Scientist: What kind of surface does this minibinder cover?

Colleague: It lies across several strands and the neighbouring loops of a fibronectin type-III domain-containing protein from an unclassified Streptomyces. The surface mixes aromatic and aliphatic side chains with polar and charged ones.

Scientist: Here is the target sequence: MGLALVIGPAAVPAMAAPAAHLAAPSVTQAAVEPAPAPTGLAYTYDSNTQTVTVTWDPKSPTDTVTQYYNVGSCNNGVWCSILVSEAVYGNTYQYQQAPGTTRNFAVWAVNSTFQRTASEILPITT

And here is the starting binder: SNETPEEAAERMRKAAERIREKYGSKEGLKSFKNPEKVKQSELLQEFADEMLKAVESGEASEETYFRIQEKYLRKGVKTEVLEEILDQ

Co-folded model of the target and the binder:
Amino acid sequence: MGLALVIGPAAVPAMAAPAAHLAAPSVTQAAVEPAPAPTGLAYTYDSNTQTVTVTWDPKSPTDTVTQYYNVGSCNNGVWCSILVSEAVYGNTYQYQQAPGTTRNFAVWAVNSTFQRTASEILPITT
Amino acid sequence: SNETPEEAAERMRKAAERIREKYGSKEGLKSFKNPEKVKQSELLQEFADEMLKAVESGEASEETYFRIQEKYLRKGVKTEVLEEILDQ
């Protein structure tokens, strides 16, 4: 019996594995609450520097869900590009836009599982 | 907004197709002598592959679309390039 127990007997305790699998479903029930949509979007434009400054309402003191924001443009209200390569932790964003143009701007609040909740679309005309 | 998985899959597939149209295959020798253009082209091909792989795996969603986009912006894809490609 030098090797027999290594081959198969450990599989018998595997019957307890079903109980361990039942504990795993509790992880799937840890769905995270969606972040509240950003509100109060507004902008200013400095024509000398061609800089748009976008602002939105600061995160509510009671909002424990929002982790950061992404920002981007939405050409038809459905399809959007992200303008920022990393997270925006404040409530402002600056970018440059040529005069006489219009962009449809949106902000997404991002929760801890990377689900995104979009603001209303803000048309920005310079 | 309330994009279905099928709508997300179509968007992700179109993103990949636009990259193929604008940046061609890996045989684009004209960008070979400019190291930055070569790196950008390689990153965009990876982006397209990842989009298609997610669609094929049944993982297409608005979340997946933005996660991949954010990943590649972080890896150095230029914002204006992605905006042009994703402009629909």
């Amino acid at each position: 019996m030098g090797l027999a127990l290594v081959i198969g007997p450990a599989a018998v305790p595997a019957m307890a594995a079903p109980a361990a699998h039942l504990a795993a479903p509790s992880v799937t029930q840890a769905a995270v609450e969606p972040a509240p949509a950003p509100t109060g979007l507004a902008y200013t434009y400095d024509s000398n520097t061609q800089t748009v400054t976008v602002t939105w309402d600061p995160k509510s003191p009671t909002d424990t869900v929002t982790q950061y924001y992404n920002v981007g443009s939405c050409n038809n209200g459905v399809w959007c590009s992200i303008l920022v390569s990393e997270a925006v932790y404040g409530n402002t964003y600056q970018y440059q836009q040529a005069p006489g143009t219009t962009r449809n701007f949106a902000v997404w609040a991002v929760n801890s599982t990377f689900q995104r909740t979009a603001s209303e679309i803000l048309p920005i005309t310079t | 907004s309330n994009e279905t998985p099928e709508e997300a899959a179509e968007r992700m597939r179109k993103a990949a197709e636009r990259i193929r149209e604008k940046y061609g295959s890996k045989e684009g020798l004209k960008s070979f002598k400019n190291p930055e253009k070569v790196k950008q082209s390689e990153l965009l091909q990876e982006f397209a592959d990842e989009m298609l792989k997610a669609v094929e795996s049944g993982e297409a969603s608005e979340e997946t679309y933005f996660r991949i986009q954010e990943k590649y912006l972080r890896k150095g894809v230029k914002t204006e390039v992605l905006e042009e490609i994703l402009d629909q």

How does the interface begin?

Colleague: Structures and outcomes here are computed, so every verdict on binding is a prediction from a modelled interface. On the binder's fourth helix, Phe66 rests against target Trp108 and Arg116, and Gln69 against target Ile82. Binder Glu70 hydrogen-bonds to target Tyr68 and Asn70 and forms a salt bridge with Arg116. On the fifth helix, Glu83 pairs with target Arg103, while Arg11 on the first helix leans on target Trp79.

Scientist: Take L82H with Q88Y. Binder Leu82, on the fifth helix, has no consistent target contact, and the terminal Gln88 only grazes target Asn75 and Asn76. What happens?

Colleague: Predicted affinity falls, so the starting design stays. His82 just brushes target Ser81, and Tyr88 finds no lasting partner. Binder Met12, Glu62 and Tyr65 gain packing on target Trp79, but binder Glu70 loses its hydrogen bond to target Asn70. That loss may matter, though neither mutation can be blamed individually.

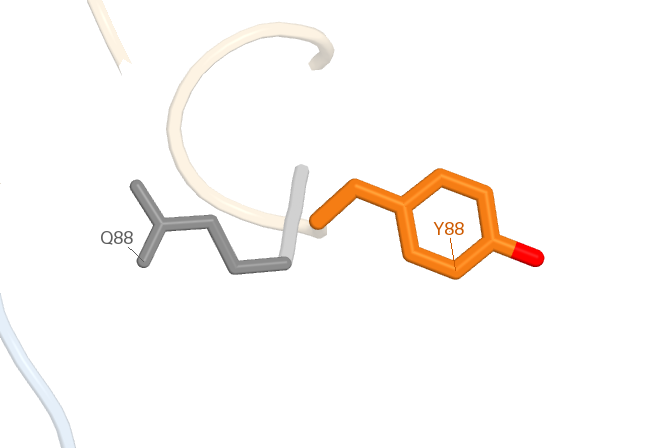
Q88Y, with the old binder laid onto the new pose, shows the old side chain in gray and the new in orange; target residues are blue in close-ups, but none is near enough here. The close-ups each come from a single predicted structure, whose polar contacts are dashed; the discussion ignores those that don't recur across predictions.

Scientist: What about R67E? Binder Arg67 sits on the fourth helix without a regular target partner.

Colleague: It is predicted to be neutral and is not kept. Glu67 packs against target Phe114 and forms a salt bridge with Arg116. The charges suit each other, but exposed salt bridges often yield little once the cost of shedding water is paid.

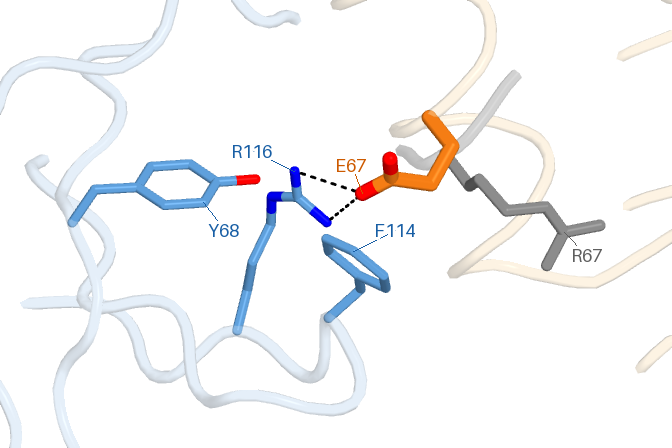
R67E with target Tyr68, Phe114 and Arg116.

Scientist: And E62Q with E63D, on the same helix? Binder Glu62 holds no stable contact, while Glu63 skims target Thr113, Phe114 and Gln115.

Colleague: The modelled interface improves, making this the best design so far. Gln62 packs on target Trp79, and Asp63 lightly touches target Phe114, Gln115 and Arg116. A neutral amide may sit more easily beside an aromatic ring than a carboxylate does, but the credit belongs to the pair.

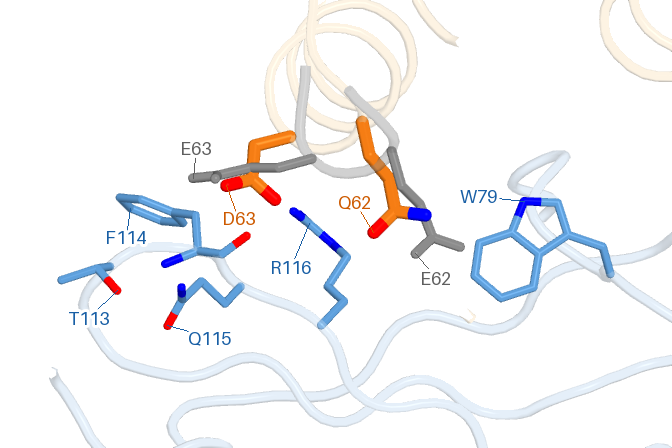
E62Q and E63D with target Trp79, Thr113, Phe114, Gln115 and Arg116.

Scientist: Binder Phe66 now nestles against target Ser81, Leu83, Trp108 and Arg116. How does F66K fare?

Colleague: It is predicted to be severely damaging, and the variant has no reliable binding pose. Lysine probably brings a positive charge into a largely nonpolar patch, next to an arginine that would repel it. Phe66 stays.

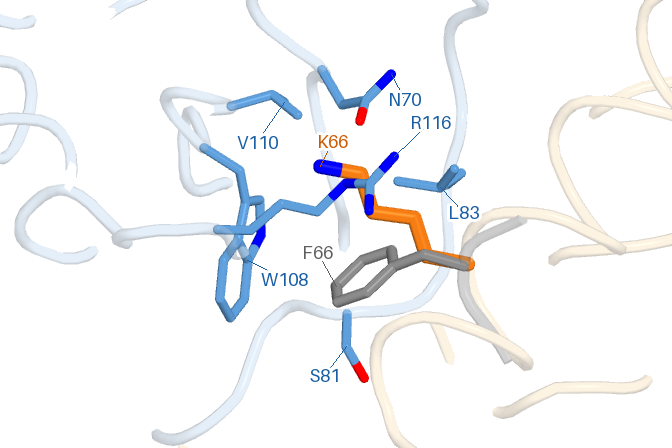
F66K laid onto the earlier design's pose, with target Asn70, Ser81, Leu83, Trp108, Val110 and Arg116.

Scientist: Consider E83F. Binder Glu83 hydrogen-bonds to target Ser73, lies against Val84 and makes the salt bridge with Arg103.

Colleague: Predicted affinity falls steeply, and the mutation is rejected. The binder cannot be placed with confidence. A phenyl ring can replace neither the hydrogen bond nor the charge pairing, which suggests that this site needs the carboxylate more than extra nonpolar surface.

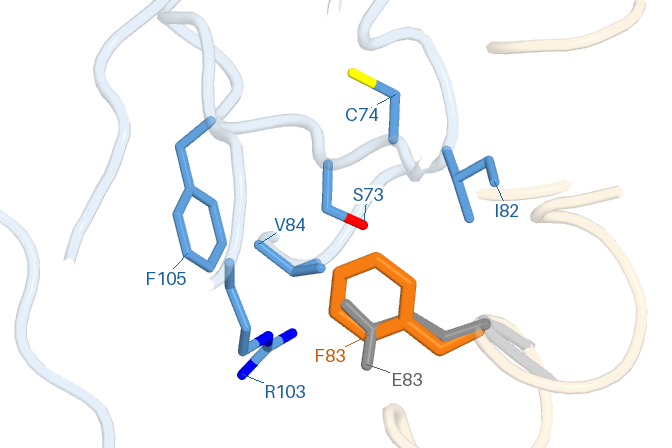
E83F laid onto the earlier design's pose, with target Ser73, Cys74, Ile82, Val84, Arg103 and Phe105.

Scientist: What does L73I do? Binder Leu73, on the fourth helix, contacts target Leu83, Ser85 and Glu86.

Colleague: The modelled interface deteriorates, so leucine remains. Ile73 still meets target Leu83 and Ser85 but loses Glu86. The pose shifts, and binder Glu70 stops packing on target Tyr68. Isoleucine branches closer to the backbone, so shape is the likely difficulty, since both residues are hydrophobic.

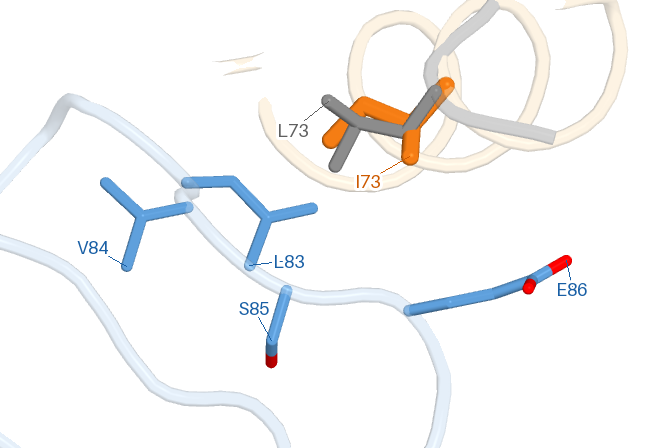
L73I with target Leu83, Val84, Ser85 and Glu86.

Scientist: And D87E? Binder Asp87, in the terminal loop, both hydrogen-bonds to target Asn75 and rests against it.

Colleague: This is predicted to be deleterious, and Asp87 is retained. Glu87 makes the same kinds of contact with the same residue, so the contacts do not explain the decline.

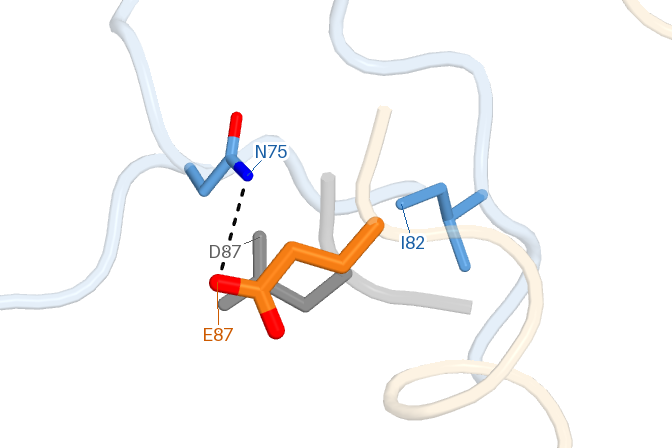
D87E with target Asn75 and Ile82.

Scientist: Suppose N2A is combined with R67E. Binder Asn2, in the opening loop, only brushes target Trp79, and Arg67 still lacks a consistent partner.

Colleague: Predicted affinity rises, and both mutations enter the best design so far. Ala2 is just as marginal against Trp79. Glu67 again packs on target Phe114 and pairs with Arg116, while binder Leu73 loses its contact with target Ser85. R67E alone was neutral on an earlier background, so the salt bridge is not a sufficient explanation, and N2A is not isolated either.

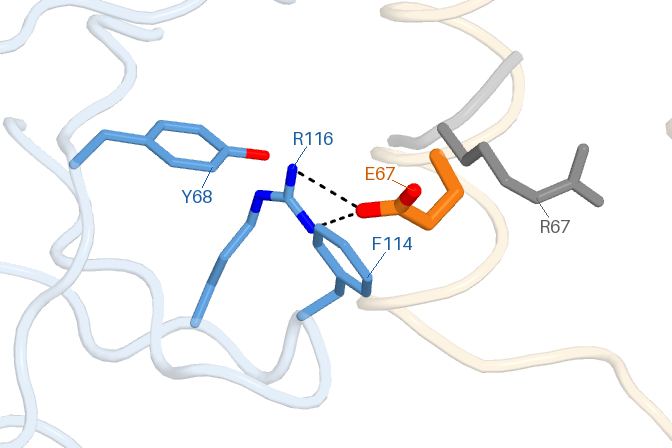
R67E with target Tyr68, Phe114 and Arg116.

Scientist: How about E70D? Binder Glu70 hydrogen-bonds to target Tyr68 and Asn70, packs on that tyrosine and forms a salt bridge with Arg116.

Colleague: The modelled interface deteriorates sharply, leaving no trustworthy pose, and Glu70 stays. Aspartate preserves the charge but is one methylene shorter. It probably cannot reach all those partners from the same place on the helix.

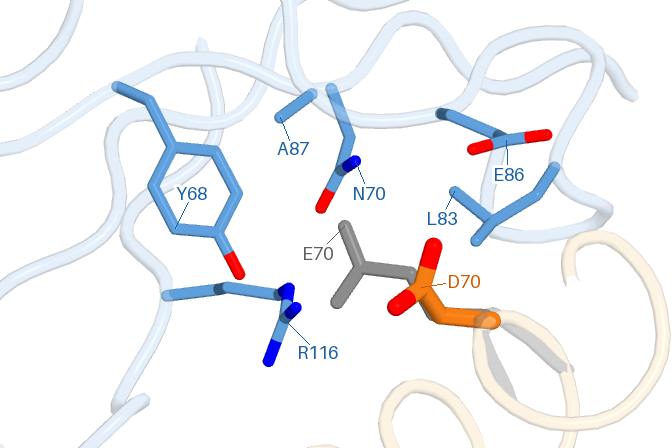
E70D laid onto the earlier design's pose, with target Tyr68, Asn70, Leu83, Glu86, Ala87 and Arg116.

Scientist: Then Q69W with E70M? Binder Glu70 has those same partners, and Gln69 hydrogen-bonds to the backbone of target Ser81 and Leu83 while packing on Leu83.

Colleague: The pair is predicted to be highly deleterious and is discarded. No dependable pose emerges. Methionine lacks the carboxylate, and bulky tryptophan cannot reproduce an amide's pattern of backbone bonds. Either loss could be responsible, or both.

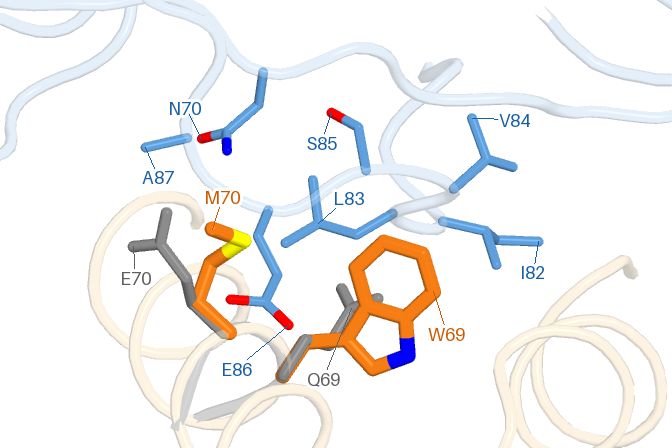
Q69W and E70M laid onto the earlier design's pose, with target Asn70, Ile82, Leu83, Val84, Ser85, Glu86 and Ala87.

Scientist: What of Y65H with E83Q? Binder Tyr65, on the fourth helix, leans on target Ser81. Binder Glu83 bonds to target Ser73 and Arg103 and packs on Ile82 and Val84.

Colleague: Predicted affinity falls a long way, so neither is kept. The pose moves, His65 has no lasting contact, and Gln83 merely packs on target Leu83. Binder Leu73 regains target Ser85. Together with E83F, this suggests that position 83 needs its negative charge, although Y65H may share the blame.

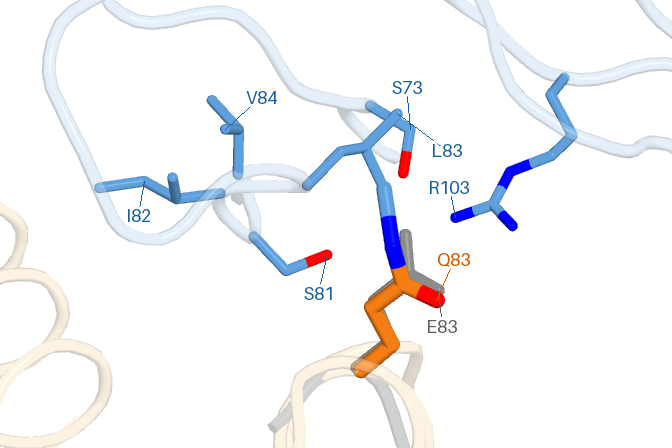
E83Q with target Ser73, Ser81, Ile82, Leu83, Val84 and Arg103.

Scientist: Take E7A with F66R. Binder Glu7, on the first helix, makes no regular target contact, and Phe66 sits against target Ser81, Leu83, Trp108 and Arg116.

Colleague: This is predicted to be very damaging and is set aside. The complex has no convincing arrangement. E7A cannot be cleared, but the result resembles F66K, and a positive charge beside target Arg116 is again the likely problem.

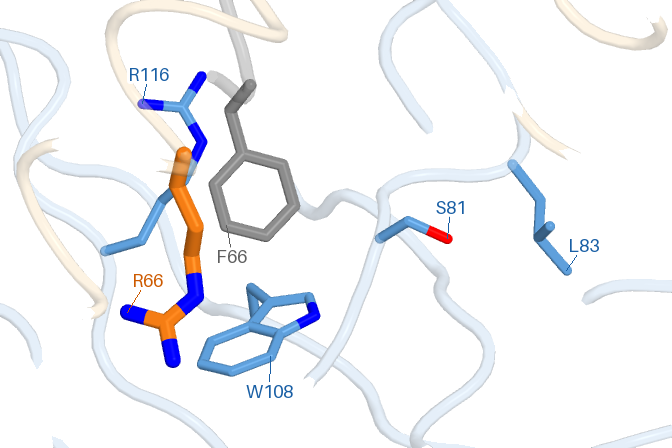
F66R with target Ser81, Leu83, Trp108 and Arg116.

Scientist: And Q62L with L73F? In the best design so far, binder Gln62 rests on target Trp108, and Leu73 on target Leu83.

Colleague: The modelled interface deteriorates badly, and both mutations are dropped. No pose is well supported. A rigid ring at 73 may fit poorly, consistent with the shape sensitivity suggested by L73I, but losing the amide at 62 could also contribute.

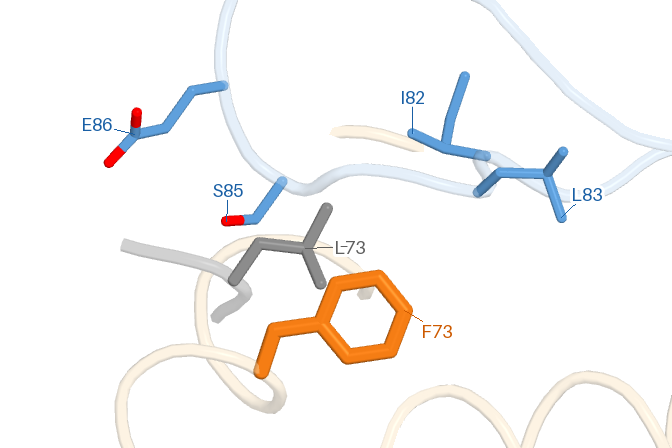
L73F with target Ile82, Leu83, Ser85 and Glu86.

Scientist: How do E7L and F66Y fare together? Binder Glu7 is still without a partner, and Phe66 still meets target Ser81, Leu83, Trp108 and Arg116.

Colleague: Predicted affinity falls heavily, so the best design so far stands. Leu7 makes no steady contact either. The pose shifts, with Tyr66 keeping target Trp108 and Arg116 but exchanging Ser81 and Leu83 for Cys80 and Ile82. Binder Gln69 trades its backbone bonds to target Ser81 and Leu83 for one to Ile82. Binder Arg11 loses a hydrogen bond to target Ser81 and packs on Trp79, while binder Leu73 gains target Ile82. The added hydroxyl may push the helix out of register, though E7L could play a part.

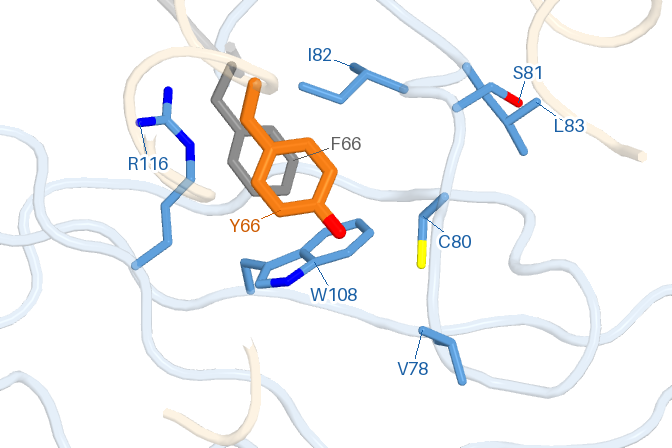
F66Y with target Val78, Cys80, Ser81, Ile82, Leu83, Trp108 and Arg116.

Scientist: What about F66M, replacing that same ring against target Ser81, Leu83, Trp108 and Arg116?

Colleague: It is predicted to be beneficial and becomes the best design so far. Met66 keeps target Ser81, Trp108 and Arg116 but gives up Leu83, and binder Arg74 gains packing on target Glu86. Methionine is nonpolar and flexible, so it may settle in more easily than a ring, without the charge of lysine or arginine or the hydroxyl of tyrosine.

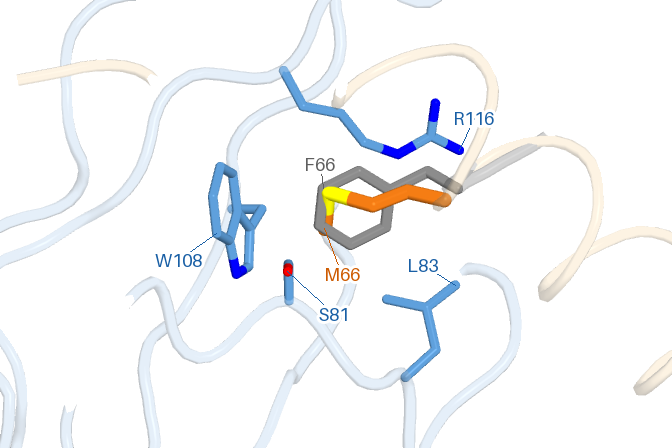
F66M with target Ser81, Leu83, Trp108 and Arg116.

Scientist: And E67R? Binder Glu67 packs on target Phe114 and forms a salt bridge with Arg116.

Colleague: The reversal is predicted to be neutral, so Glu67 stays. Arg67 loses those contacts and puts a like charge near target Arg116, yet this appears to cost little. As with R67E alone, charge at this position seems to count for less than the contacts imply.

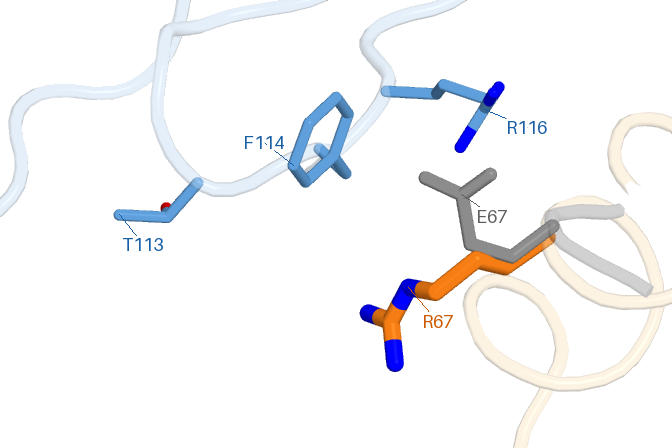
E67R with target Thr113, Phe114 and Arg116.

Scientist: Which design is best overall?

Colleague: The one carrying N2A, E62Q, E63D, F66M and R67E. Its predicted affinity is far above that of the start, and its modelled interface is confident. Its sequence is: SAETPEEAAERMRKAAERIREKYGSKEGLKSFKNPEKVKQSELLQEFADEMLKAVESGEASQDTYMEIQEKYLRKGVKTEVLEEILDQ

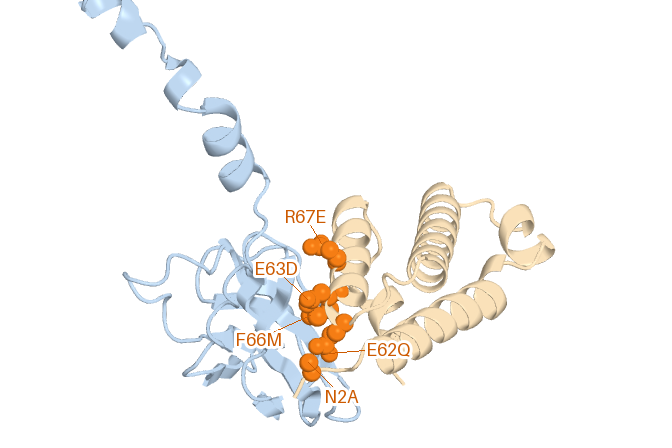
The whole final complex, with the target pale blue, the binder pale orange and side chains that differ from the start as orange spheres.

Scientist: So what does this target want from a binder?

Colleague: The predictions favor an interface carried by the fourth helix and supported by the fifth. Binder position 66 suits a nonpolar side chain against target Trp108 and Arg116, with methionine ahead of phenylalanine. Position 70 suits glutamate, long enough to reach target Tyr68, Asn70 and Arg116. Position 83 also suits glutamate, facing target Ser73 and Arg103.

Around these, the models favor binder Leu73 against target Leu83, Asp87 beside target Asn75, and Gln62 with Asp63 as a pair. Binder Gln69 appears useful for bonding to the target backbone, although it is never changed alone. Position 67 accepts either charge.

The predictions argue against positive charge at 66, and probably tyrosine too, and against shortening Glu70 or removing the acid at 83. Even conservative swaps at 73 and 87 are predicted to weaken binding, so length and shape deserve as much attention as chemical class.